# Reading a nanobody's interface with a chagasin domain

The surface covered by this nanobody was a patch of target loops, a short helical stretch and a bit of strand, mixing aromatic rings with small alanines and glycines and a few charges. The target was a bacterial proteinase inhibitor I42 chagasin domain-containing protein. All structures here were modeled, so every binding effect is a prediction, not a measurement.

Target: MDNATHHFEQSHFGTLHEVGLYDEVSIELLEYATAGFRWEITYESPEAVEVIDSEYVPPESDAAGAAGLRRFRLRLVREGHVRLALQMICPFRKDDPPAASGTIELQVRP

Starting nanobody: QVQLVETGGGLVQAGGSLRLSCAASGSTFSTLFMGWFRQAPGKEREFVATIFLPIGFTYYADSVKGRFTISRDNGKNMVYLQMHSLKPEDTAIYYCAALEGPLTDEPEDYDYWGQGTQVTVSS

Structure prediction before any mutation:
Amino acid sequence: MDNATHHFEQSHFGTLHEVGLYDEVSIELLEYATAGFRWEITYESPEAVEVIDSEYVPPESDAAGAAGLRRFRLRLVREGHVRLALQMICPFRKDDPPAASGTIELQVRP
Amino acid sequence: QVQLVETGGGLVQAGGSLRLSCAASGSTFSTLFMGWFRQAPGKEREFVATIFLPIGFTYYADSVKGRFTISRDNGKNMVYLQMHSLKPEDTAIYYCAALEGPLTDEPEDYDYWGQGTQVTVSS
Repeated sequence: MDNATHHFEQSHFGTLHEVGLYDEVSIELLEYATAGFRWEITYESPEAVEVIDSEYVPPESDAAGAAGLRRFRLRLVREGHVRLALQMICPFRKDDPPAASGTIELQVRP
Repeated sequence: QVQLVETGGGLVQAGGSLRLSCAASGSTFSTLFMGWFRQAPGKEREFVATIFLPIGFTYYADSVKGRFTISRDNGKNMVYLQMHSLKPEDTAIYYCAALEGPLTDEPEDYDYWGQGTQVTVSS
């Protein structure tokens, strides 16, 4: 059985997607690490998701405010509805509202 | 070397409005935030608001939330502070400041400063 990889970015926030059991999900987001911001991901059903990794790729440019790329890689290990919540926060100011936030919703089919 | 010039200060009655402007010039390539601090007589310089220039994210002191709005132009060399519902306790010298590092509300972390513009709110 061939498993698919699904690619998402910030333009997919607020959308619902049908995916297969054991498929991989890659979420790629612009991250302003030099300004002190970082994306965090949380799961309503953490048992439905196997976290593969979280990787940050710095920008090639030294321009002020240049964004790097945050990549979350996940595998779907339970069928049903999975809600992924994402927030861009400053880790040293956790009580502040997030600079950006959104969700990606998945319907995992057998 | 970044130069900051504030304009728009003045005398206004309580409940009134003012709009401050800050023009940035020079080597602004590394500037991440531009913001406003204020200093009332006999008090320390306190944070008012700052804006993250690349995407327009804003951050405010609690004392001004809902009354003040910080914004920027598309060229990212002008920053504005729109002040509404002004109170006598808003009376201060308002300073524009530029930050080349991560988000902070500490004045000692800001890299460049304007000379300030006086705002006076009378009852």

Numbering runs sequentially along each chain, with no antibody scheme. Every change was made in the binder and compared with the current lead, initially the starting nanobody.

## Step 1: F52D and P102S

Binder Phe52 in CDR2 lay against target Tyr32, Ala35 and Phe37, while Pro102 in CDR3 touched Ala35. With F52D and P102S, the modeled complex appeared far less stable than the current lead. No reliable pose emerged. Burying a carboxylate among nonpolar groups is probably costly, though either change could have contributed.

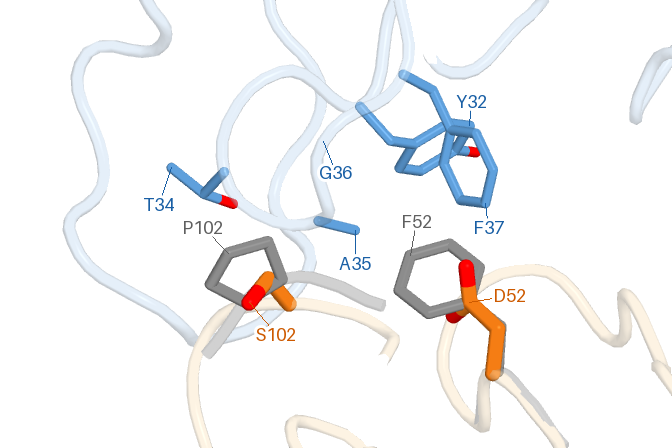
F52D and P102S laid onto the earlier pose near target Tyr32, Ala35 and Phe37, with old side chains gray, new ones orange and target residues blue. Throughout, dashed lines are the polar contacts of just the one model drawn; some don't hold up in repeat predictions, and the text doesn't count them.

## Step 2: G101T

Gly101 in CDR3 only grazed target Thr34. The predicted outcome of G101T was a loss of affinity. The variant's placement was uncertain, but a branched side chain may have crowded the loop or restricted its backbone.

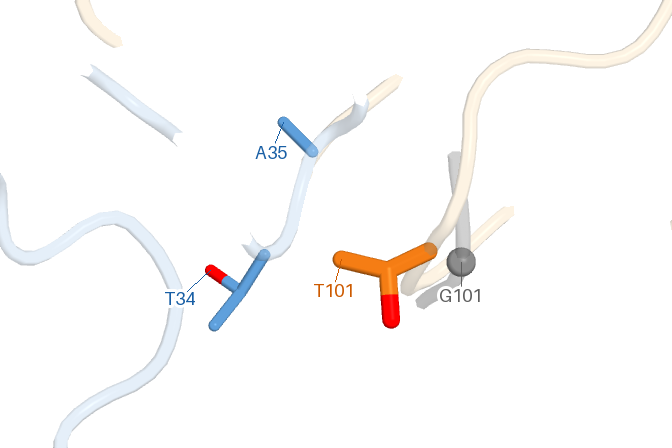
G101T beside target Thr34 and Ala35.

## Step 3: T31I

Thr31 in CDR1 just reached target Ala64. T31I appeared inconsequential for predicted binding and was not kept. The isoleucine made no lasting contact, suggesting a peripheral position.

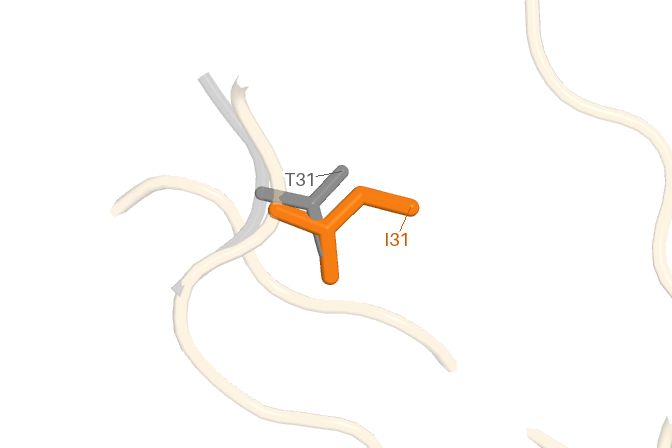
T31I, with no target residue near enough to draw.

## Step 4: F52S and T104D

Binder Phe52 covered target Tyr32, Ala35 and Phe37, whereas Thr104 in CDR3 had no regular partner. Carrying F52S and T104D, the modeled complex looked much less stable than the lead. It had no dependable pose. Serine would leave much of the ring's space empty, although the added charge may also have mattered.

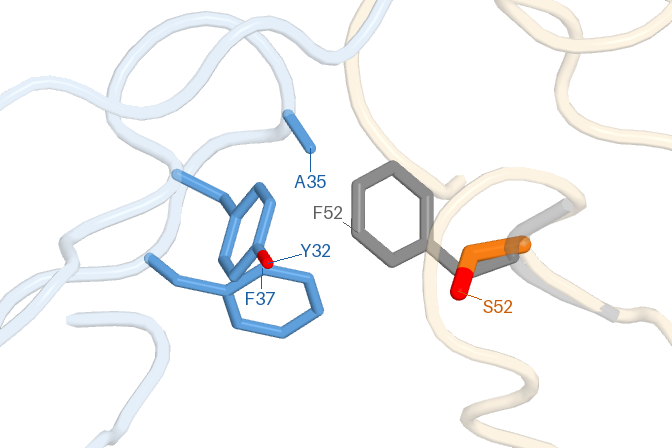
F52S laid onto the earlier pose near target Tyr32, Ala35 and Phe37.

## Step 5: T31N and F57K

Binder Thr31 brushed target Ala64, and Phe57 in CDR2 rested on Phe37 and Ala99. For T31N with F57K, predicted affinity was essentially unchanged, and the lead stayed. Asn31 met target Gly65, while Lys57 kept Ala99 and hydrogen-bonded to the Pro97 backbone. These gains may have offset lost packing by binder Phe57 and Leu32.

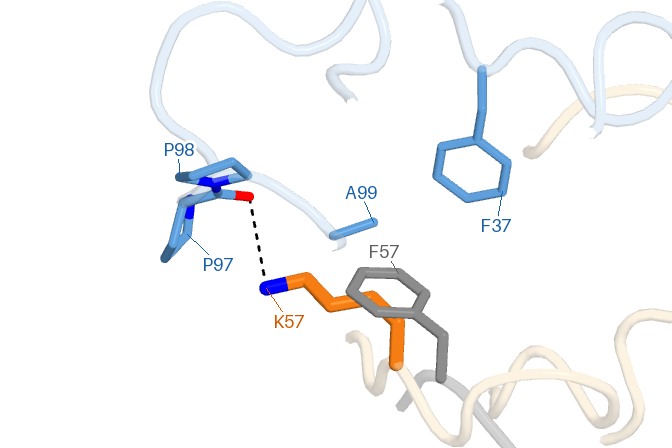
F57K among target Phe37, Pro97, Pro98 and Ala99.

## Step 6: P102M

Binder Pro102 sat against target Ala35. P102M appeared neutral for predicted binding and was dropped. Methionine touched both Ala35 and Gly36, so proline's rigid ring seemed dispensable.

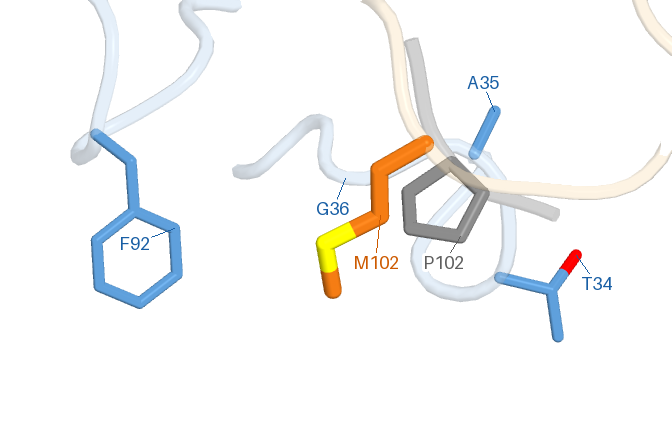
P102M near target Thr34, Ala35, Gly36 and Phe92.

## Step 7: F29S and L32I

In CDR1, Phe29 skimmed target Ala64 and Leu32 contacted Ala35 and Ala64. With F29S and L32I, the modeled complex appeared more stable, and this became the current lead. Both new residues kept the same partners, so the contacts did not explain the gain.

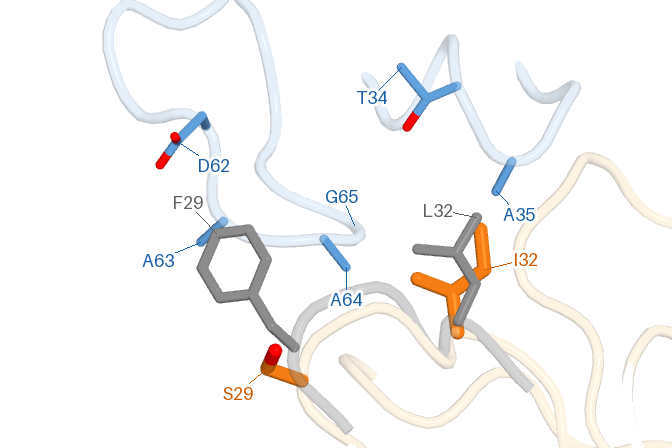
L32I and F29S near target Ala35, Ala64 and Gly65.

## Step 8: L103A

Leu103 in CDR3 formed a backbone-to-backbone hydrogen bond with target Ala35 and leaned on Cys90 and Arg93. The prediction for L103A was a gain of affinity, so it was carried forward. Alanine kept the hydrogen bond and met target Phe92, as binder Tyr59 now did too. The smaller side chain plausibly made room for that ring.

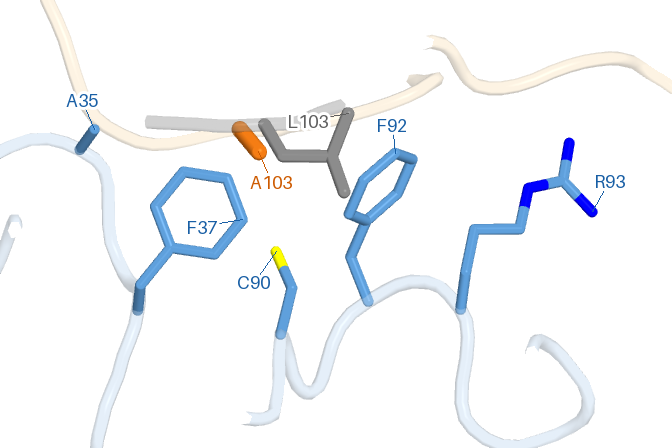
L103A among target Ala35, Phe37, Cys90, Phe92 and Arg93.

## Step 9: F52L and A103L

Binder Phe52 contacted target Tyr32, Ala35 and Phe37, and Ala103 bonded to Ala35 and touched Phe92. F52L with A103L appeared detrimental to predicted binding. The pose moved, Leu52 lost Tyr32, Leu103 lacked the Phe92 contact, and binder Phe33 and Tyr59 left target Phe37. Undoing step 8 could account for this, so the cost of Leu52 remained unclear.

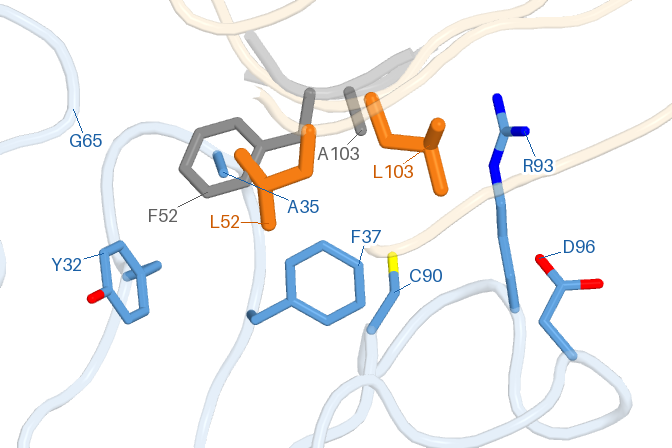
F52L and A103L near target Tyr32, Ala35, Phe37 and Cys90.

## Step 10: F52Q and Y59N

Binder Phe52 held its usual partners, and Tyr59 in CDR2 spanned target Phe37, Cys90, Phe92, Arg93 and Asp96. Carrying F52Q and Y59N, the modeled complex was far less stable than the lead. No trustworthy pose was found. Swapping both rings for amides probably removed too much nonpolar surface.

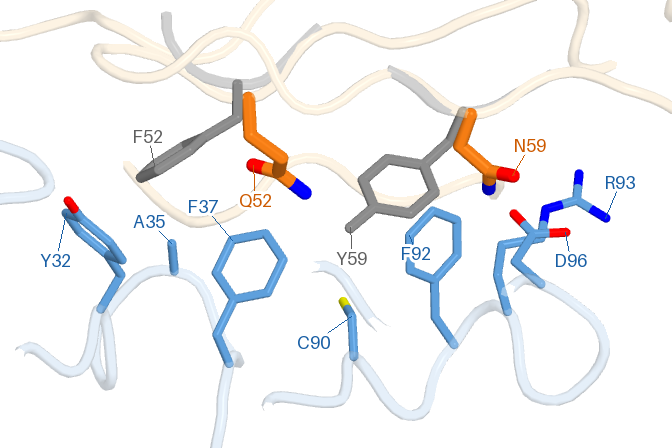
Y59N and F52Q laid onto the earlier pose near target Tyr32, Phe37, Phe92 and Arg93.

## Step 11: F57Y and D105F

Binder Phe57 touched target Phe37, Met88 and Ala99, while Asp105 in CDR3 touched Phe92 and formed a salt bridge with Arg93. F57Y with D105F brought a large predicted loss of affinity. Tyr57 kept Ala99, reached Cys90 and Phe92 and hydrogen-bonded to the Pro97 backbone, but left Phe37 and Met88. Phe105 kept only Phe92. Lost packing or lost charge pairing could be responsible.

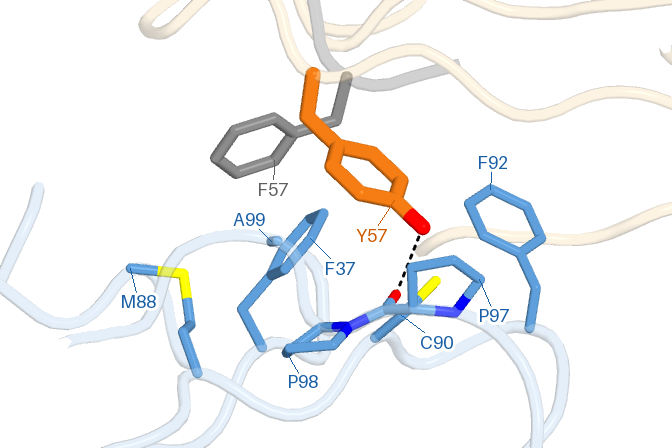
F57Y among target Phe37, Met88, Cys90, Phe92, Pro97 and Ala99.

## Step 12: T28I and T50A

Thr28 in CDR1 had no consistent target contact, and Thr50 in CDR2 grazed target Phe92. T28I with T50A appeared beneficial to predicted binding, giving a new lead. Neither new residue touched the target steadily. Binder Phe57 traded target Met88 for Cys90, Tyr59 left Phe37, and Asp105 lost its salt bridge. That bridge was apparently not essential, but the contacts left the gain unexplained.

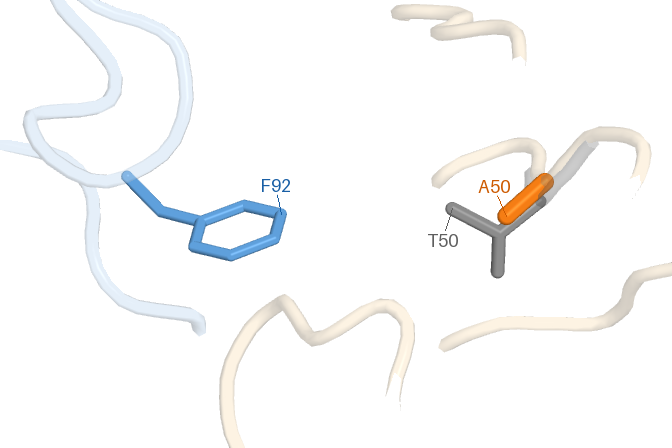
T50A beside target Phe92.

## Step 13: S30F and I32Q

In CDR1, Ser30 brushed target Ala64, and Ile32 lay on Ala35, Ala64 and Gly65. With S30F and I32Q, the modeled complex appeared about as stable as the lead, which was retained. Phe30 still only brushed Ala64, and Gln32 kept both alanines, suggesting a tolerant edge.

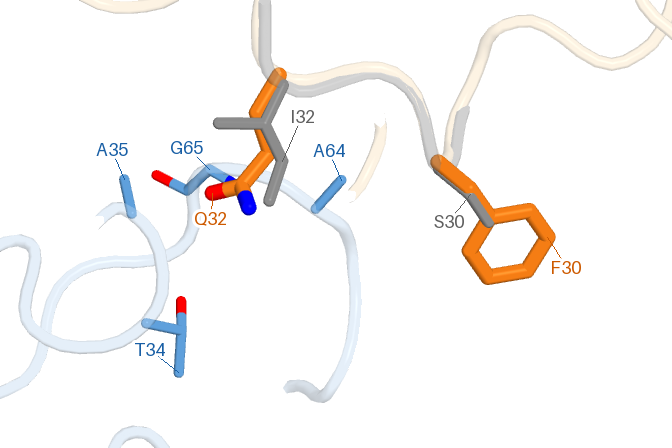
I32Q and S30F near target Thr34, Ala35, Ala64 and Gly65.

## Step 14: I32L and P102A

Binder Ile32 touched target Ala35, Ala64 and Gly65, and Pro102 touched Ala35. For I32L with P102A, the prediction was no real change in affinity, and neither was kept. Leu32 lost only Ala64, and Ala102 still reached Ala35, so modest nonpolar contact seemed sufficient.

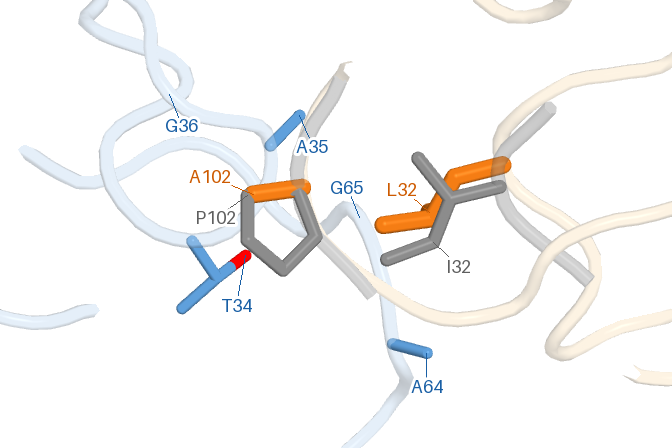
I32L and P102A near target Ala35, Gly36, Ala64 and Gly65.

## Step 15: F33V

Phe33 in CDR1 pressed against target Ala35 and Phe37. F33V appeared harmful to predicted binding. Valine made no steady contact and the pose shifted: binder Phe52 left target Phe37, and Ala103 lost its hydrogen bond to Ala35. The ring probably helped seat the neighboring loops.

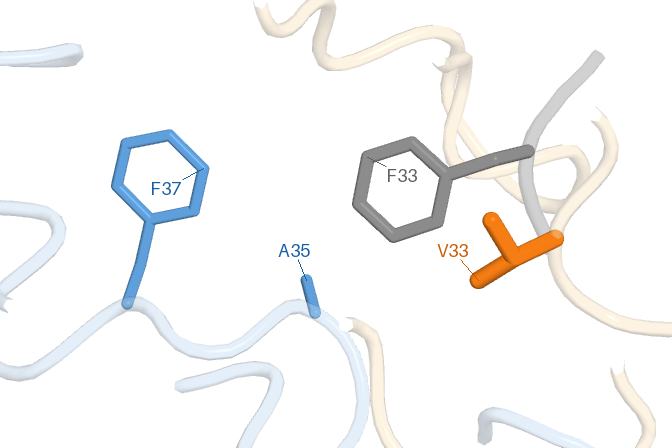
F33V beside target Ala35 and Phe37.

## Step 16: F57S and T104Y

Binder Phe57 covered target Phe37, Cys90 and Ala99, while Thr104 just reached Phe92. Carrying F57S and T104Y, the modeled complex looked far less stable than the lead. Its pose was unreliable. Serine may have lacked the reach of phenylalanine or lysine, or the tyrosine may have crowded Phe92.

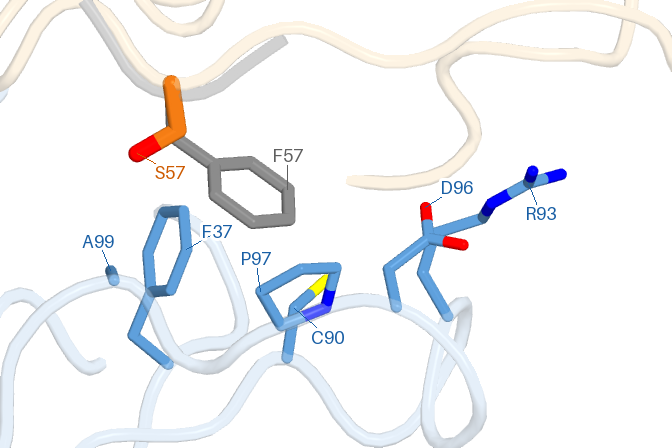
F57S laid onto the earlier pose near target Phe37, Cys90 and Ala99.

## Step 17: F52V and Y59S

Binder Phe52 lay on target Tyr32, Ala35 and Phe37, and Tyr59 on Phe92 and Arg93. The predicted outcome of F52V with Y59S was a steep loss of affinity. Val52 kept only Phe37, while Ser59 touched Phe92 and hydrogen-bonded to Asp96. That bond, and new packing by framework Phe47, apparently could not replace two rings.

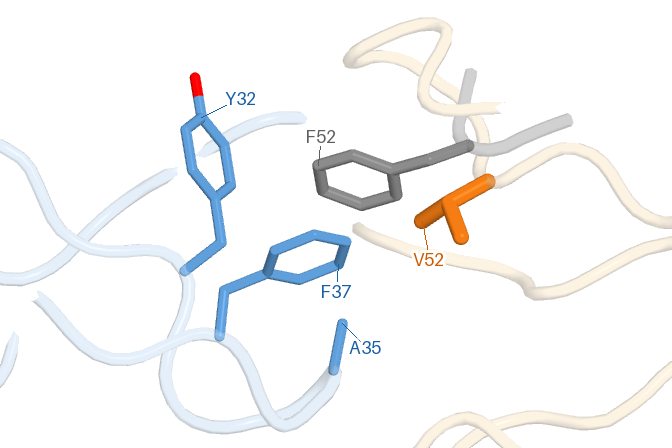
F52V near target Tyr32, Ala35 and Phe37.

## Step 18: S30G and Y59H

Binder Ser30 grazed target Ala64, and Tyr59 contacted Phe92 and Arg93. S30G with Y59H appeared favorable for predicted binding and became the lead. Gly30 remained marginal, and His59 kept only Phe92. Binder Phe33 and Ala50 gained Phe92 and Phe57 gained Pro91, although polar links to target Arg93 and Asp96 and Asp105's contact with Phe92 were lost. A smaller ring may have allowed closer packing, but neither change was tested alone.

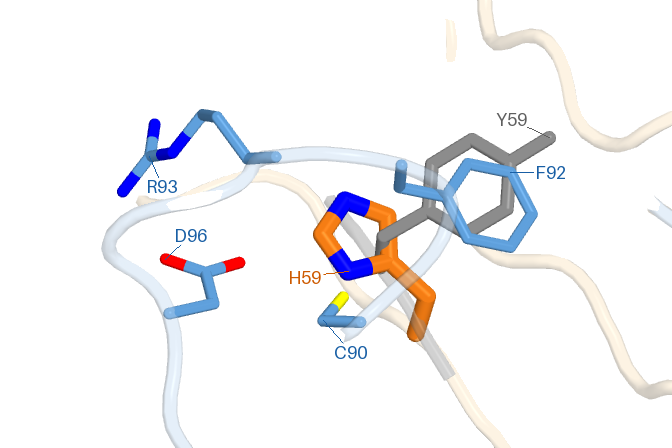
Y59H among target Cys90, Phe92, Arg93 and Asp96.

## The best design

The step 18 design was the best overall, with far better predicted binding than the start and a confidently modeled interface. It carried T28I, F29S, S30G, L32I, T50A, Y59H and L103A.

Final nanobody: QVQLVETGGGLVQAGGSLRLSCAASGSISGTIFMGWFRQAPGKEREFVAAIFLPIGFTHYADSVKGRFTISRDNGKNMVYLQMHSLKPEDTAIYYCAALEGPATDEPEDYDYWGQGTQVTVSS

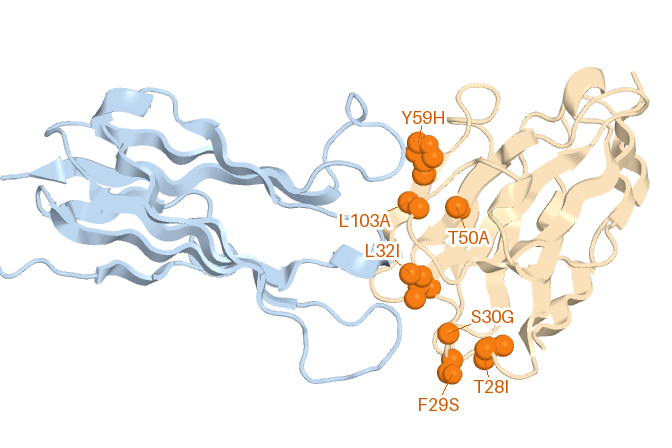
The final complex, with the target pale blue, the binder pale orange and side chains that differ from the start as orange spheres.

## What this target wants

The predictions favored aromatic cover over target Tyr32, Ala35 and Phe37. Binder Phe33 had direct support from a single change. Every replacement of Phe52 fared worse, though each came with a second change. Phe57 covered target Phe37, Cys90, Pro91, Phe92 and Ala99, although lysine was tolerated there alongside T31N.

Around target Phe92, the models favored compact residues: alanine at binder position 103, whose backbone bonded to target Ala35, and, less certainly, alanine at 50 and histidine at 59. Framework Phe47 joined this packing, and framework Asp62 paired with target Arg93 despite the like charge of binder Lys65 nearby.

Binder positions 30 to 32 and 102 appeared fairly permissive. The predictions argued against shrinking Phe33, putting small or polar residues at 52, restoring leucine at 103, or replacing Gly101 with threonine.